Fitting an antibody to an ArsR-type protein from Apilactobacillus

How does an antibody grip a surface made largely of polar and charged side chains? This site on the HTH arsR-type domain-containing protein from Apilactobacillus mixes acids, lysines and amides with a few tyrosines, so a binder must replace the water around them with well-placed partners. All structures and binding outcomes here are computer predictions, not measurements.

The target sequence: MNTFKKGLKTLGRALNDETRINILYYLIQNGDTNVQTLVEHTQKSQTSISHHLRILTDSGLAKIQKQGRNHYYSISDKHVETILQILKDHFSE

The starting antibody Fv: VH: EVQLQQSGAELVRPGASVKLSCTASGFTFGSQQTHWVKQRPEQGLEWIGRIDYTDGDTRYAPKFQDKATITADTSSNTAYLQLSSLTSEDTAVYYCTRPSYDFGAAFAYWGQGTTLTVSS VL: DIQMTQTTSSLSASLGDRVTISCRASQDINDFLNWYQQKPDGTVKLLIYYADSLASGVPSRFSGSGSGTDYSLTISNLEQEDIATYFCQQRDESPRTFGGGTKVEIK

Predicted complex (target, then binder):
Amino acid sequence: MNTFKKGLKTLGRALNDETRINILYYLIQNGDTNVQTLVEHTQKSQTSISHHLRILTDSGLAKIQKQGRNHYYSISDKHVETILQILKDHFSE
Amino acid sequence: EVQLQQSGAELVRPGASVKLSCTASGFTFGSQQTHWVKQRPEQGLEWIGRIDYTDGDTRYAPKFQDKATITADTSSNTAYLQLSSLTSEDTAVYYCTRPSYDFGAAFAYWGQGTTLTVSS
Amino acid sequence: DIQMTQTTSSLSASLGDRVTISCRASQDINDFLNWYQQKPDGTVKLLIYYADSLASGVPSRFSGSGSGTDYSLTISNLEQEDIATYFCQQRDESPRTFGGGTKVEIK
């Protein structure tokens, strides 16, 4: 299986949802973010945010750092951050 | 443009508490964290912790967990660093800083620093 | 916590020299590596993010390189204004941690 094409499909699935896009941009901007903070930021249900975060972590685009009972999320790969940065710059022109 | 203005120098006695402030201007929606960094004379930089303005969530480096309390007043765009039970080890310059989305969440904006001197 | 090591705490160089500052992480930090400049007056500026990306307004004589655990900052043509202390920082994991700094002086 071609790893590059699989990676592109994974990224496409992650970006094909407005809530996941909002989560990704928040994580790029702030990093190290608790689930409850994302619930507050997006104004979506905790169930919805947890679902989206699972999609992002299962795809390898986000990672979890556990500290006690808290789960903190951040982007796992600088290339995802870079691509989103390029697209943000392009569409903000 | 983003600017961070910190409160003035403090001279305090051992055992006291102090509260330092950092007021931000020029921010657009989407940058929701203020971080605090300590620098002792002739020493490196140490991350103390951060506050997320979205819900007041805080996170601290382990060595500062029992020393520092970070709070914020979102109506005035001001973050605070409170240091308790002050000792000579707390004599340092304290910086507030904020990450930038445009620069990979690196600390792109820094306050001018606040000098804290703990002396008897 | 991820330890960041700058083994050279101070170096002296002549104006016009190429200067390289090293930084080593205790584990792979996935290129989440920043470089900061602190001038003698205490002013701190971001130079490099993502290991090799130049921040806005930073002169092109600054460049970053490296991957995994080993990173470096290069000043290709040292100028008087580059007299400062340089810190690396990782942001792969919280807490964000800094190297001990490398002071650059003119000899």

Numbering runs sequentially along each chain. Each candidate is built on the working design, the best so far, and compared with it.

Can you tell me whether heavy-chain R59K with light-chain S94G improves or worsens binding? R59 pairs with target D32, rests on Y72 and hydrogen-bonds to Q65 and Q67, while S94's backbone bonds to Q65. Predicted binding worsens greatly, and no reliable pose emerges. Lysine lacks arginine's flat hydrogen-bonding tip, and glycine may loosen its loop.

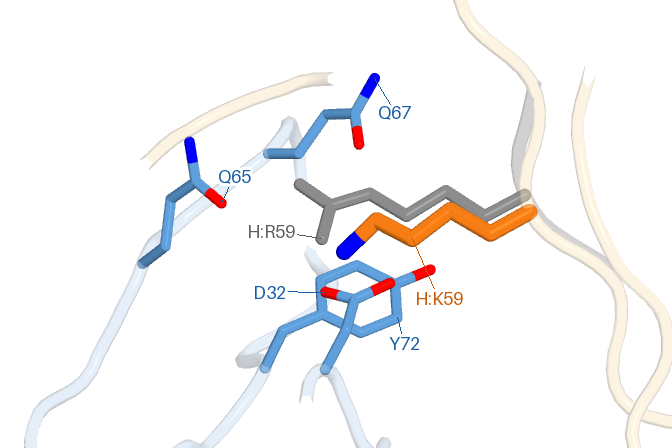
Heavy-chain R59K overlaid on the earlier pose near target D32, Q65, Q67 and Y72, with the old side chain gray, the new orange and the target blue. In every panel, a dashed line is a polar contact in that particular model; the text goes by what most predictions agree on, which may be fewer bonds.

Could you let me know whether heavy-chain D102L with light-chain R91D tends to help or spoil binding? D102 pairs with target K88 but lies near acidic D89, and R91 pairs with E81. The pair spoils predicted binding badly. Both salt bridges are forfeited, and the new aspartate may repel E81.

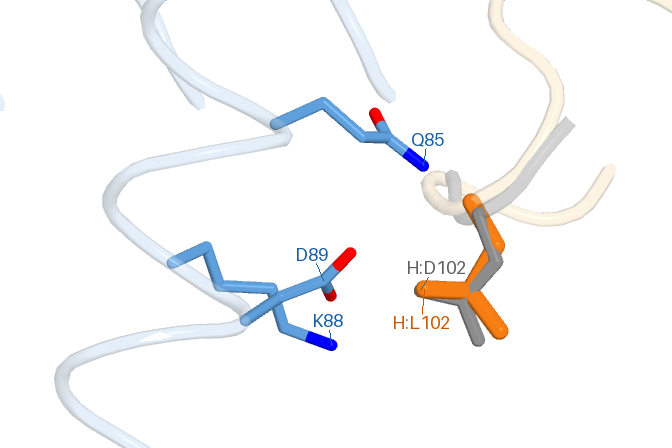
Heavy-chain D102L overlaid near target Q85, K88 and D89.

True or false: binding weakens with heavy-chain F29Y, at a position without steady target contact, and light-chain R91W, which replaces a partner of target E81? True, it is predicted to be far weaker. Tryptophan cannot supply the charge and may crowd its neighbors.

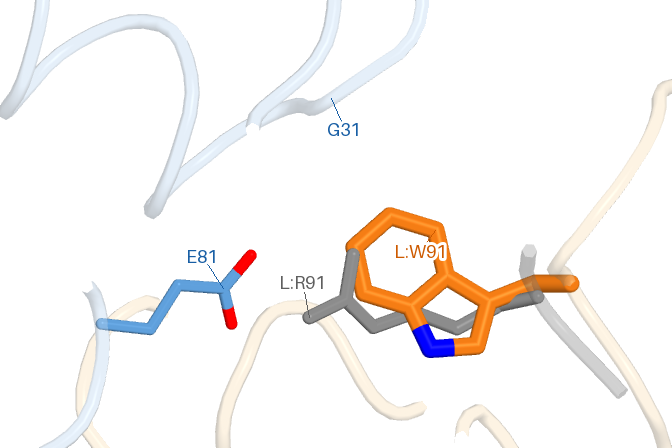
Light-chain R91W overlaid near target G31 and E81.

Should heavy-chain T54N and light-chain R91K go into affinity maturation? T54 hydrogen-bonds to target Y26 and nestles against T37, E40 and H41, while R91 pairs with E81. No, they undermine predicted binding and leave the pose uncertain. Keeping polarity and charge is not enough here, perhaps because threonine's branch or arginine's reach matters.

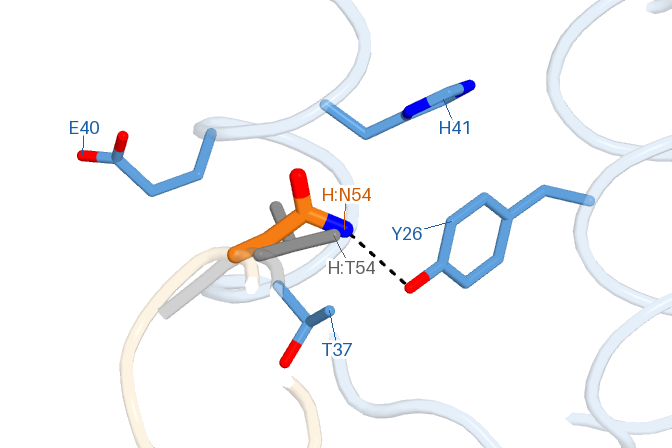
Heavy-chain T54N beside target Y26, T37, E40 and H41.

What do heavy-chain R59P and light-chain F32V do to binding? R59 reaches target D32, Q65, Q67 and Y72, and F32 lies across S76, D77, K78 and E81. Modelled binding falls sharply. Proline cannot donate hydrogen bonds, and valine probably covers less surface than the ring.

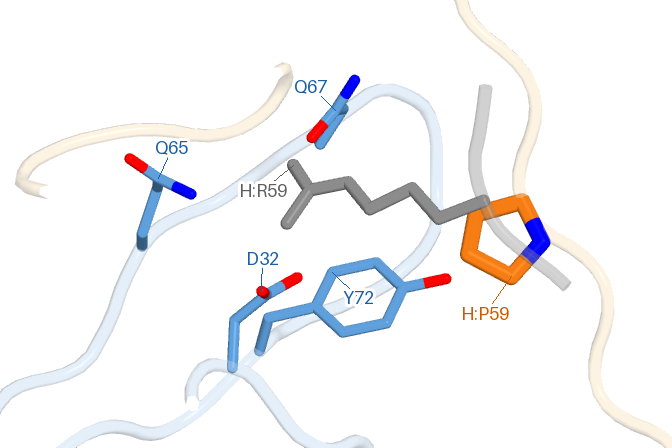
Heavy-chain R59P beside target D32, Q65, Q67 and Y72.

Would heavy-chain D57N with light-chain F32D tend to improve or spoil binding? D57 touches target N34, and F32 covers the stretch from S76 to K78, plus E81. Expected binding is much poorer. An acid near target D77 and E81 is a plausible cause, though D57N may contribute.

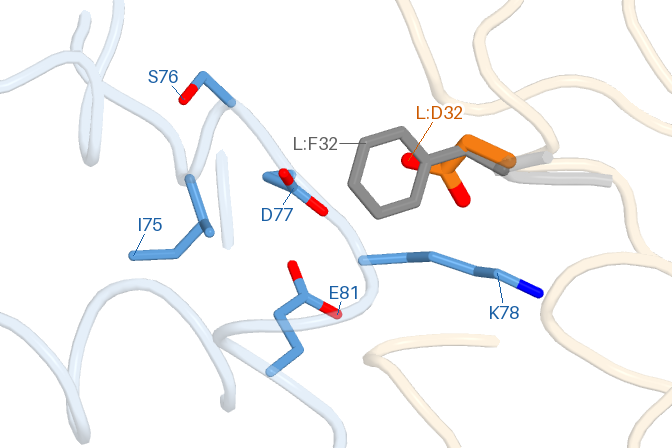
Light-chain F32D overlaid near target I75, S76, D77, K78 and E81.

True or false: heavy-chain Q33S and Y101S leave the antibody binding less well? Q33 rests against target N30, while Y101 lies on Y25, I28, Q29 and K88 and bonds to Q85 through its backbone. True, and the computed loss is large. Two small serines probably leave gaps, notably over one of the site's few greasy patches.

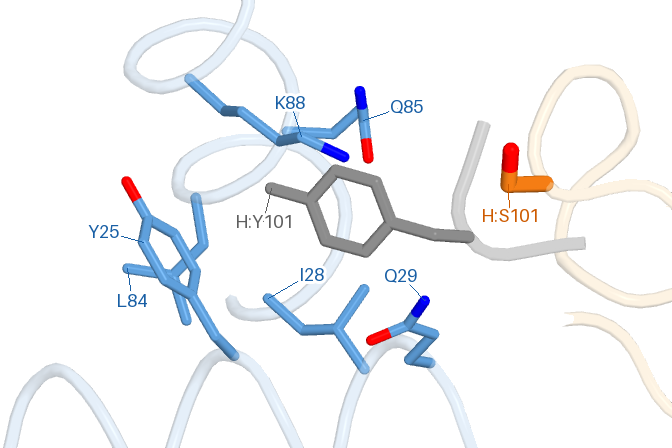
Heavy-chain Y101S beside target Y25, I28, Q29, L84, Q85 and K88.

Do heavy-chain G30S and A106R belong in the maturation round? G30's backbone bonds to target Q29, and A106 has no lasting contact. Yes, they boost predicted binding, and both enter the working design. R106 forms a salt bridge with target E81, S30 only grazes Q29, and heavy-chain F103 now settles against K88. The added charge pair is the likelier reason, although neither change is tested alone.

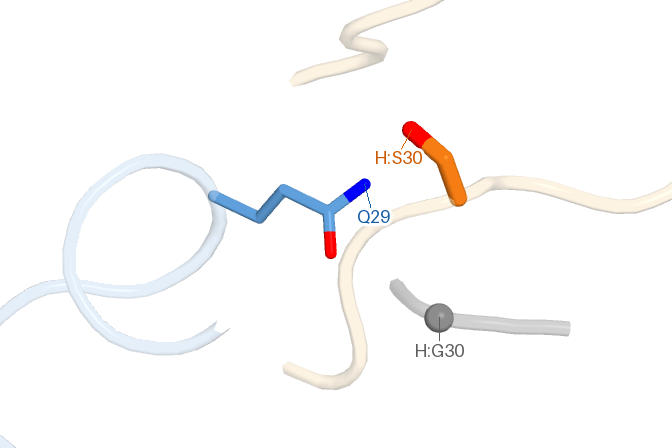
Heavy-chain G30S beside target Q29, with the old binder overlaid on the new pose.

Is binding better or worse with heavy-chain S30Y and light-chain N30L? S30 just brushes target Q29, and light-chain N30 makes no steady contact. The prediction is far worse. The old contacts explain little, though a bulky ring may not fit near Q29.

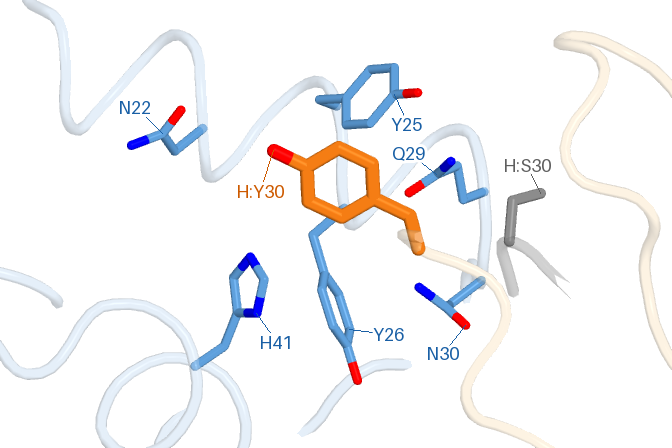
Heavy-chain S30Y overlaid near target Y25, Y26, Q29 and N30.

Could you say whether heavy-chain Q33Y with light-chain D52V helps or harms? Q33 touches target N30, and this D52 forms a salt bridge with K78. The pair does great harm to modelled binding. Valine cannot answer the lysine's charge, and tyrosine may fit poorly where glutamine sits.

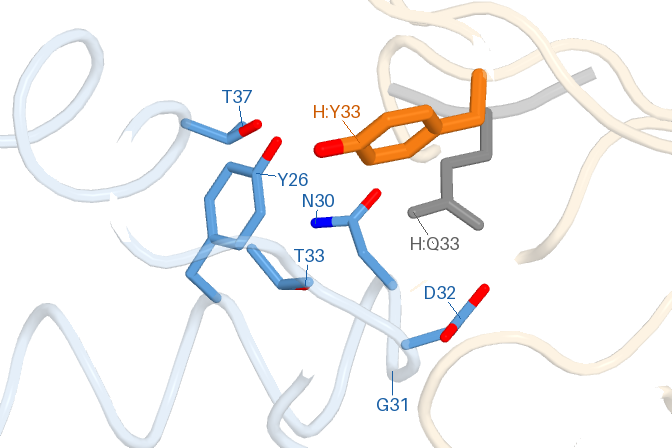
Heavy-chain Q33Y overlaid near target Y26, N30, D32 and T37.

True or false: heavy-chain T54S with light-chain S94Y costs binding? T54 bonds to target Y26 beside T37, E40 and H41, and S94's backbone holds Q65. True, the expected cost is heavy. Serine keeps the hydroxyl but drops a methyl that may aid packing, while tyrosine could displace the light-chain loop.

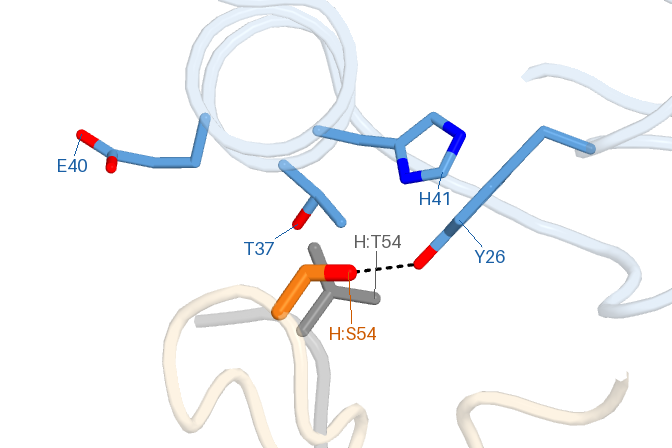
Heavy-chain T54S beside target Y26, T37, E40 and H41.

Should heavy-chain D55Y and R59N be taken forward? D55 hydrogen-bonds to target T37 and touches E40, while R59 engages D32, Q65, Q67 and Y72. They are optional, since predicted binding is about the same, and the working design stays as it is. Y55 lies against Q36, T37 and E40, and N59 bonds to D32 and Q67 while still touching Y72. Heavy-chain S31 gains bonds to target Q29 and N30, as does heavy-chain D57 to Y72. These may offset the lost salt bridge, so arginine is replaceable in this setting.

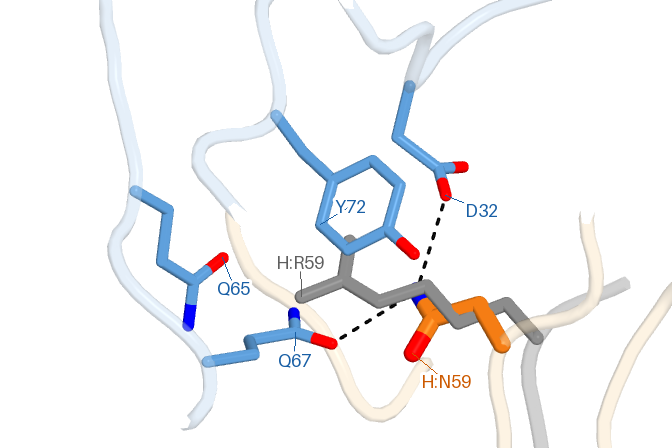
Heavy-chain R59N beside target D32, Q65, Q67 and Y72.

Can you tell me which way heavy-chain G104E and light-chain D92N move binding? G104 skims target Q85, and D92 holds K63 by a salt bridge and a backbone hydrogen bond. Predicted binding improves, and both join the working design. N92 keeps the backbone bond and trades the salt bridge for a hydrogen bond, E104 finds no steady partner, and heavy-chain Y101 now touches target E81. The contacts do not clearly explain the gain, though a shift in the long heavy-chain loop might.

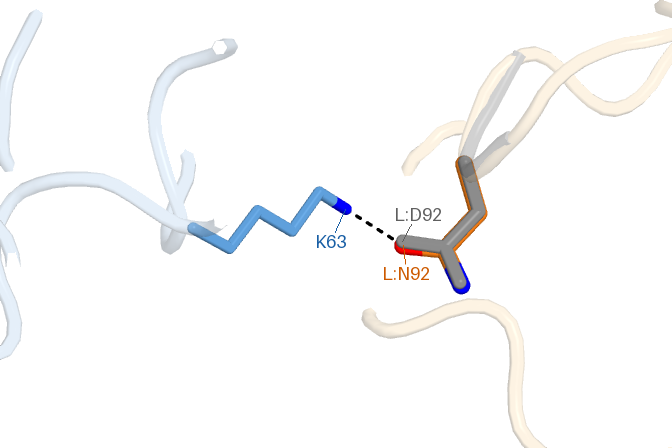
Light-chain D92N beside target K63.

Does heavy-chain D52E with light-chain E93Y tend to strengthen or spoil binding? This D52 hydrogen-bonds to target Y26, and E93 hardly reaches Q65. Computed binding is far weaker, with no dependable pose. Either the longer acid or the new ring could be responsible.

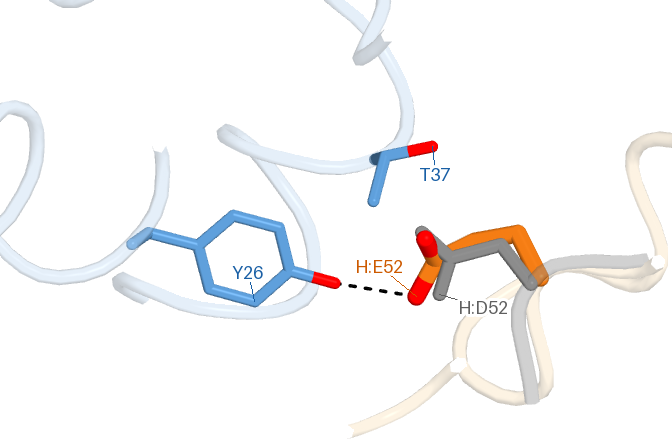
Heavy-chain D52E beside target Y26 and T37.

True or false: binding suffers when heavy-chain S100E, at a position with no steady contact, accompanies light-chain E93Y, at the fringe of target Q65? True, it is predicted to suffer greatly. Neither old residue does much at the interface, so disturbed loop shape is one possible cause.

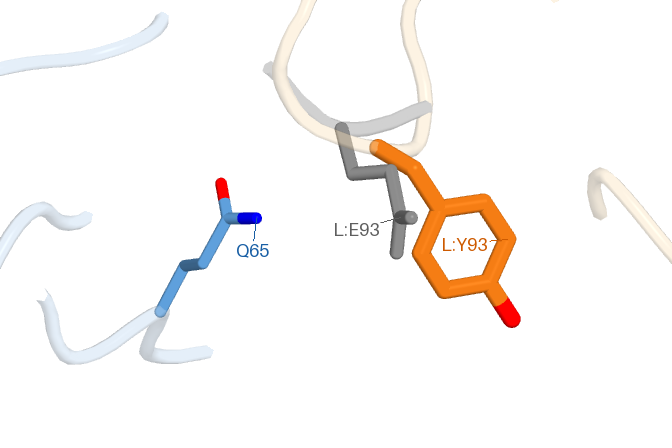
Light-chain E93Y overlaid near target Q65.

Are heavy-chain D52E and Y53F worth including in maturation? D52 bonds to target Y26, and Y53 has no regular contact. They are optional, as modelled binding is essentially unchanged, and they are not kept. E52 preserves the bond and leans on Y26 and T37, while F53 stays clear of the target. Heavy-chain Q33 moves its backbone partner from target D32 to G31, and heavy-chain D57 stops resting on N34. Glutamate seems tolerable here, which casts suspicion on light-chain E93Y in their earlier pairing.

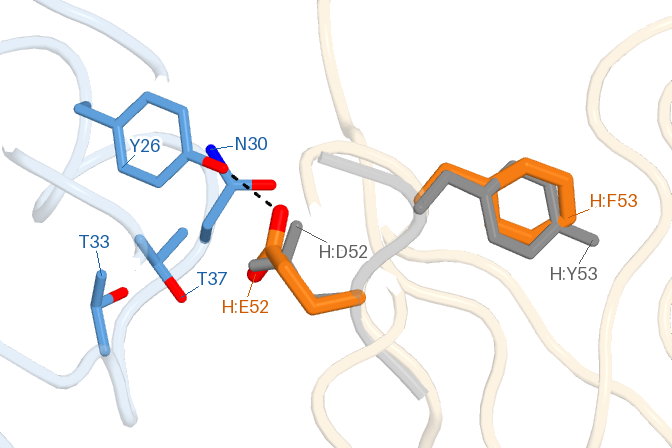
Heavy-chain D52E and Y53F with target Y26, N30, T33 and T37.

Do heavy-chain Q32R and light-chain E93Y improve or worsen binding? Q32 rests on target Y26 and bonds through its backbone to N30, while E93 grazes Q65. They worsen predicted binding severely. Arginine may crowd Y26, but E93Y has now accompanied a large loss with three different partners, making it the likelier cause.

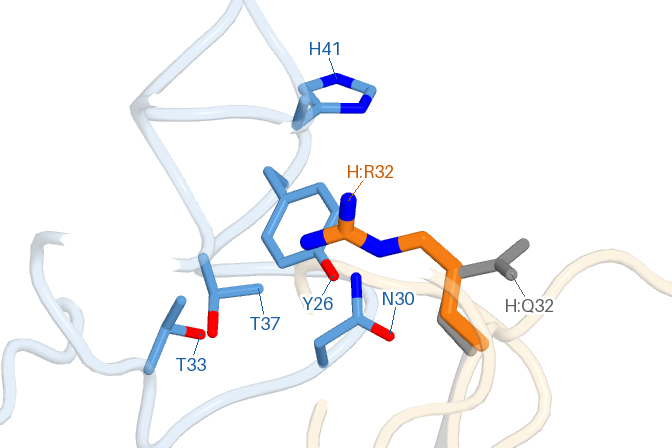
Heavy-chain Q32R overlaid near target Y26, N30, T37 and H41.

Would you expect heavy-chain D57V with light-chain D31T to help or spoil binding? D57 now hydrogen-bonds to target N34, and D31 pairs with K78. Predicted binding drops steeply. Valine cannot make that hydrogen bond and threonine has no charge for the lysine, so both may contribute.

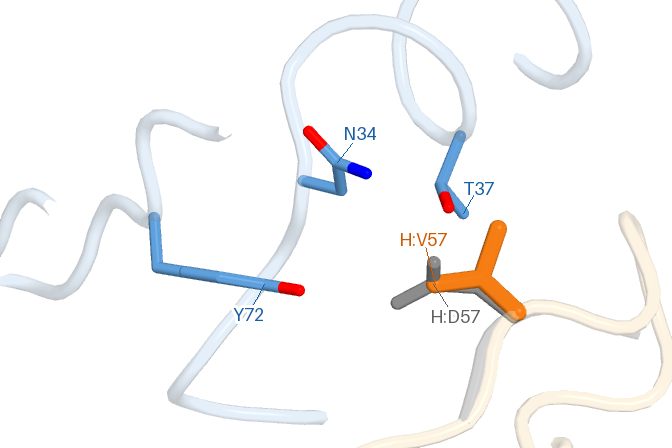
Heavy-chain D57V overlaid near target N34, T37 and Y72.

Which design comes out best? It carries heavy-chain G30S, G104E and A106R with light-chain D92N. Its modelled interface is confident, and it is predicted to bind far better than the start.

The final sequence: VH: EVQLQQSGAELVRPGASVKLSCTASGFTFSSQQTHWVKQRPEQGLEWIGRIDYTDGDTRYAPKFQDKATITADTSSNTAYLQLSSLTSEDTAVYYCTRPSYDFEARFAYWGQGTTLTVSS VL: DIQMTQTTSSLSASLGDRVTISCRASQDINDFLNWYQQKPDGTVKLLIYYADSLASGVPSRFSGSGSGTDYSLTISNLEQEDIATYFCQQRNESPRTFGGGTKVEIK

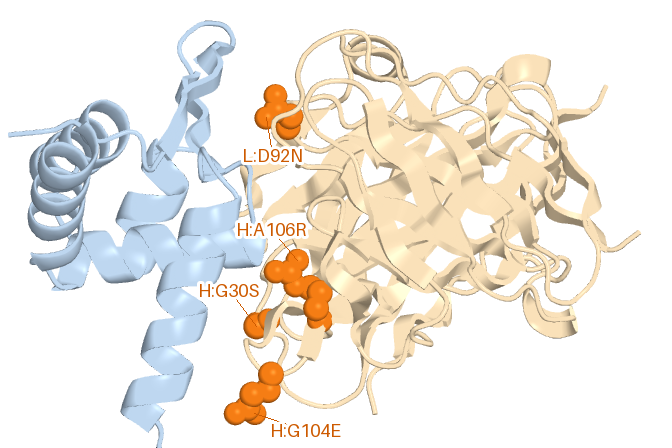
The final complex, with the target pale blue, the binder pale orange and the changed side chains as orange spheres.

So what does this target want? The predictions favor opposite charges at a few key places: heavy-chain R50 and R59 at target D32, heavy-chain R106 at E81, and light-chain D31 and D52 at K78. Target K63, by contrast, is served well by neutral light-chain N92.

They also favor aromatic rings over the flatter patches, with heavy-chain Y101 on target I28, Q29 and E81, heavy-chain F103 on Y25, Q85 and K88, light-chain F32 on I75 to D77, and light-chain Y50 on K78 and E81. Polar side chains suit the region around target Y26, N30, N34 and T37, where heavy-chain Q32, Q33, D52, T54, D55 and D57 sit, although position 55 can also take tyrosine alongside R59N.

The predictions disfavor shrinking heavy-chain Y101 or light-chain F32, removing the acids facing K78, altering heavy-chain T54, and placing tyrosine at heavy-chain 30 or light-chain 93 or 94. Every replacement of light-chain R91 also fares worse, though it has no steady target contact in the final model. Because all changes come in pairs, these are leads about individual positions rather than proof.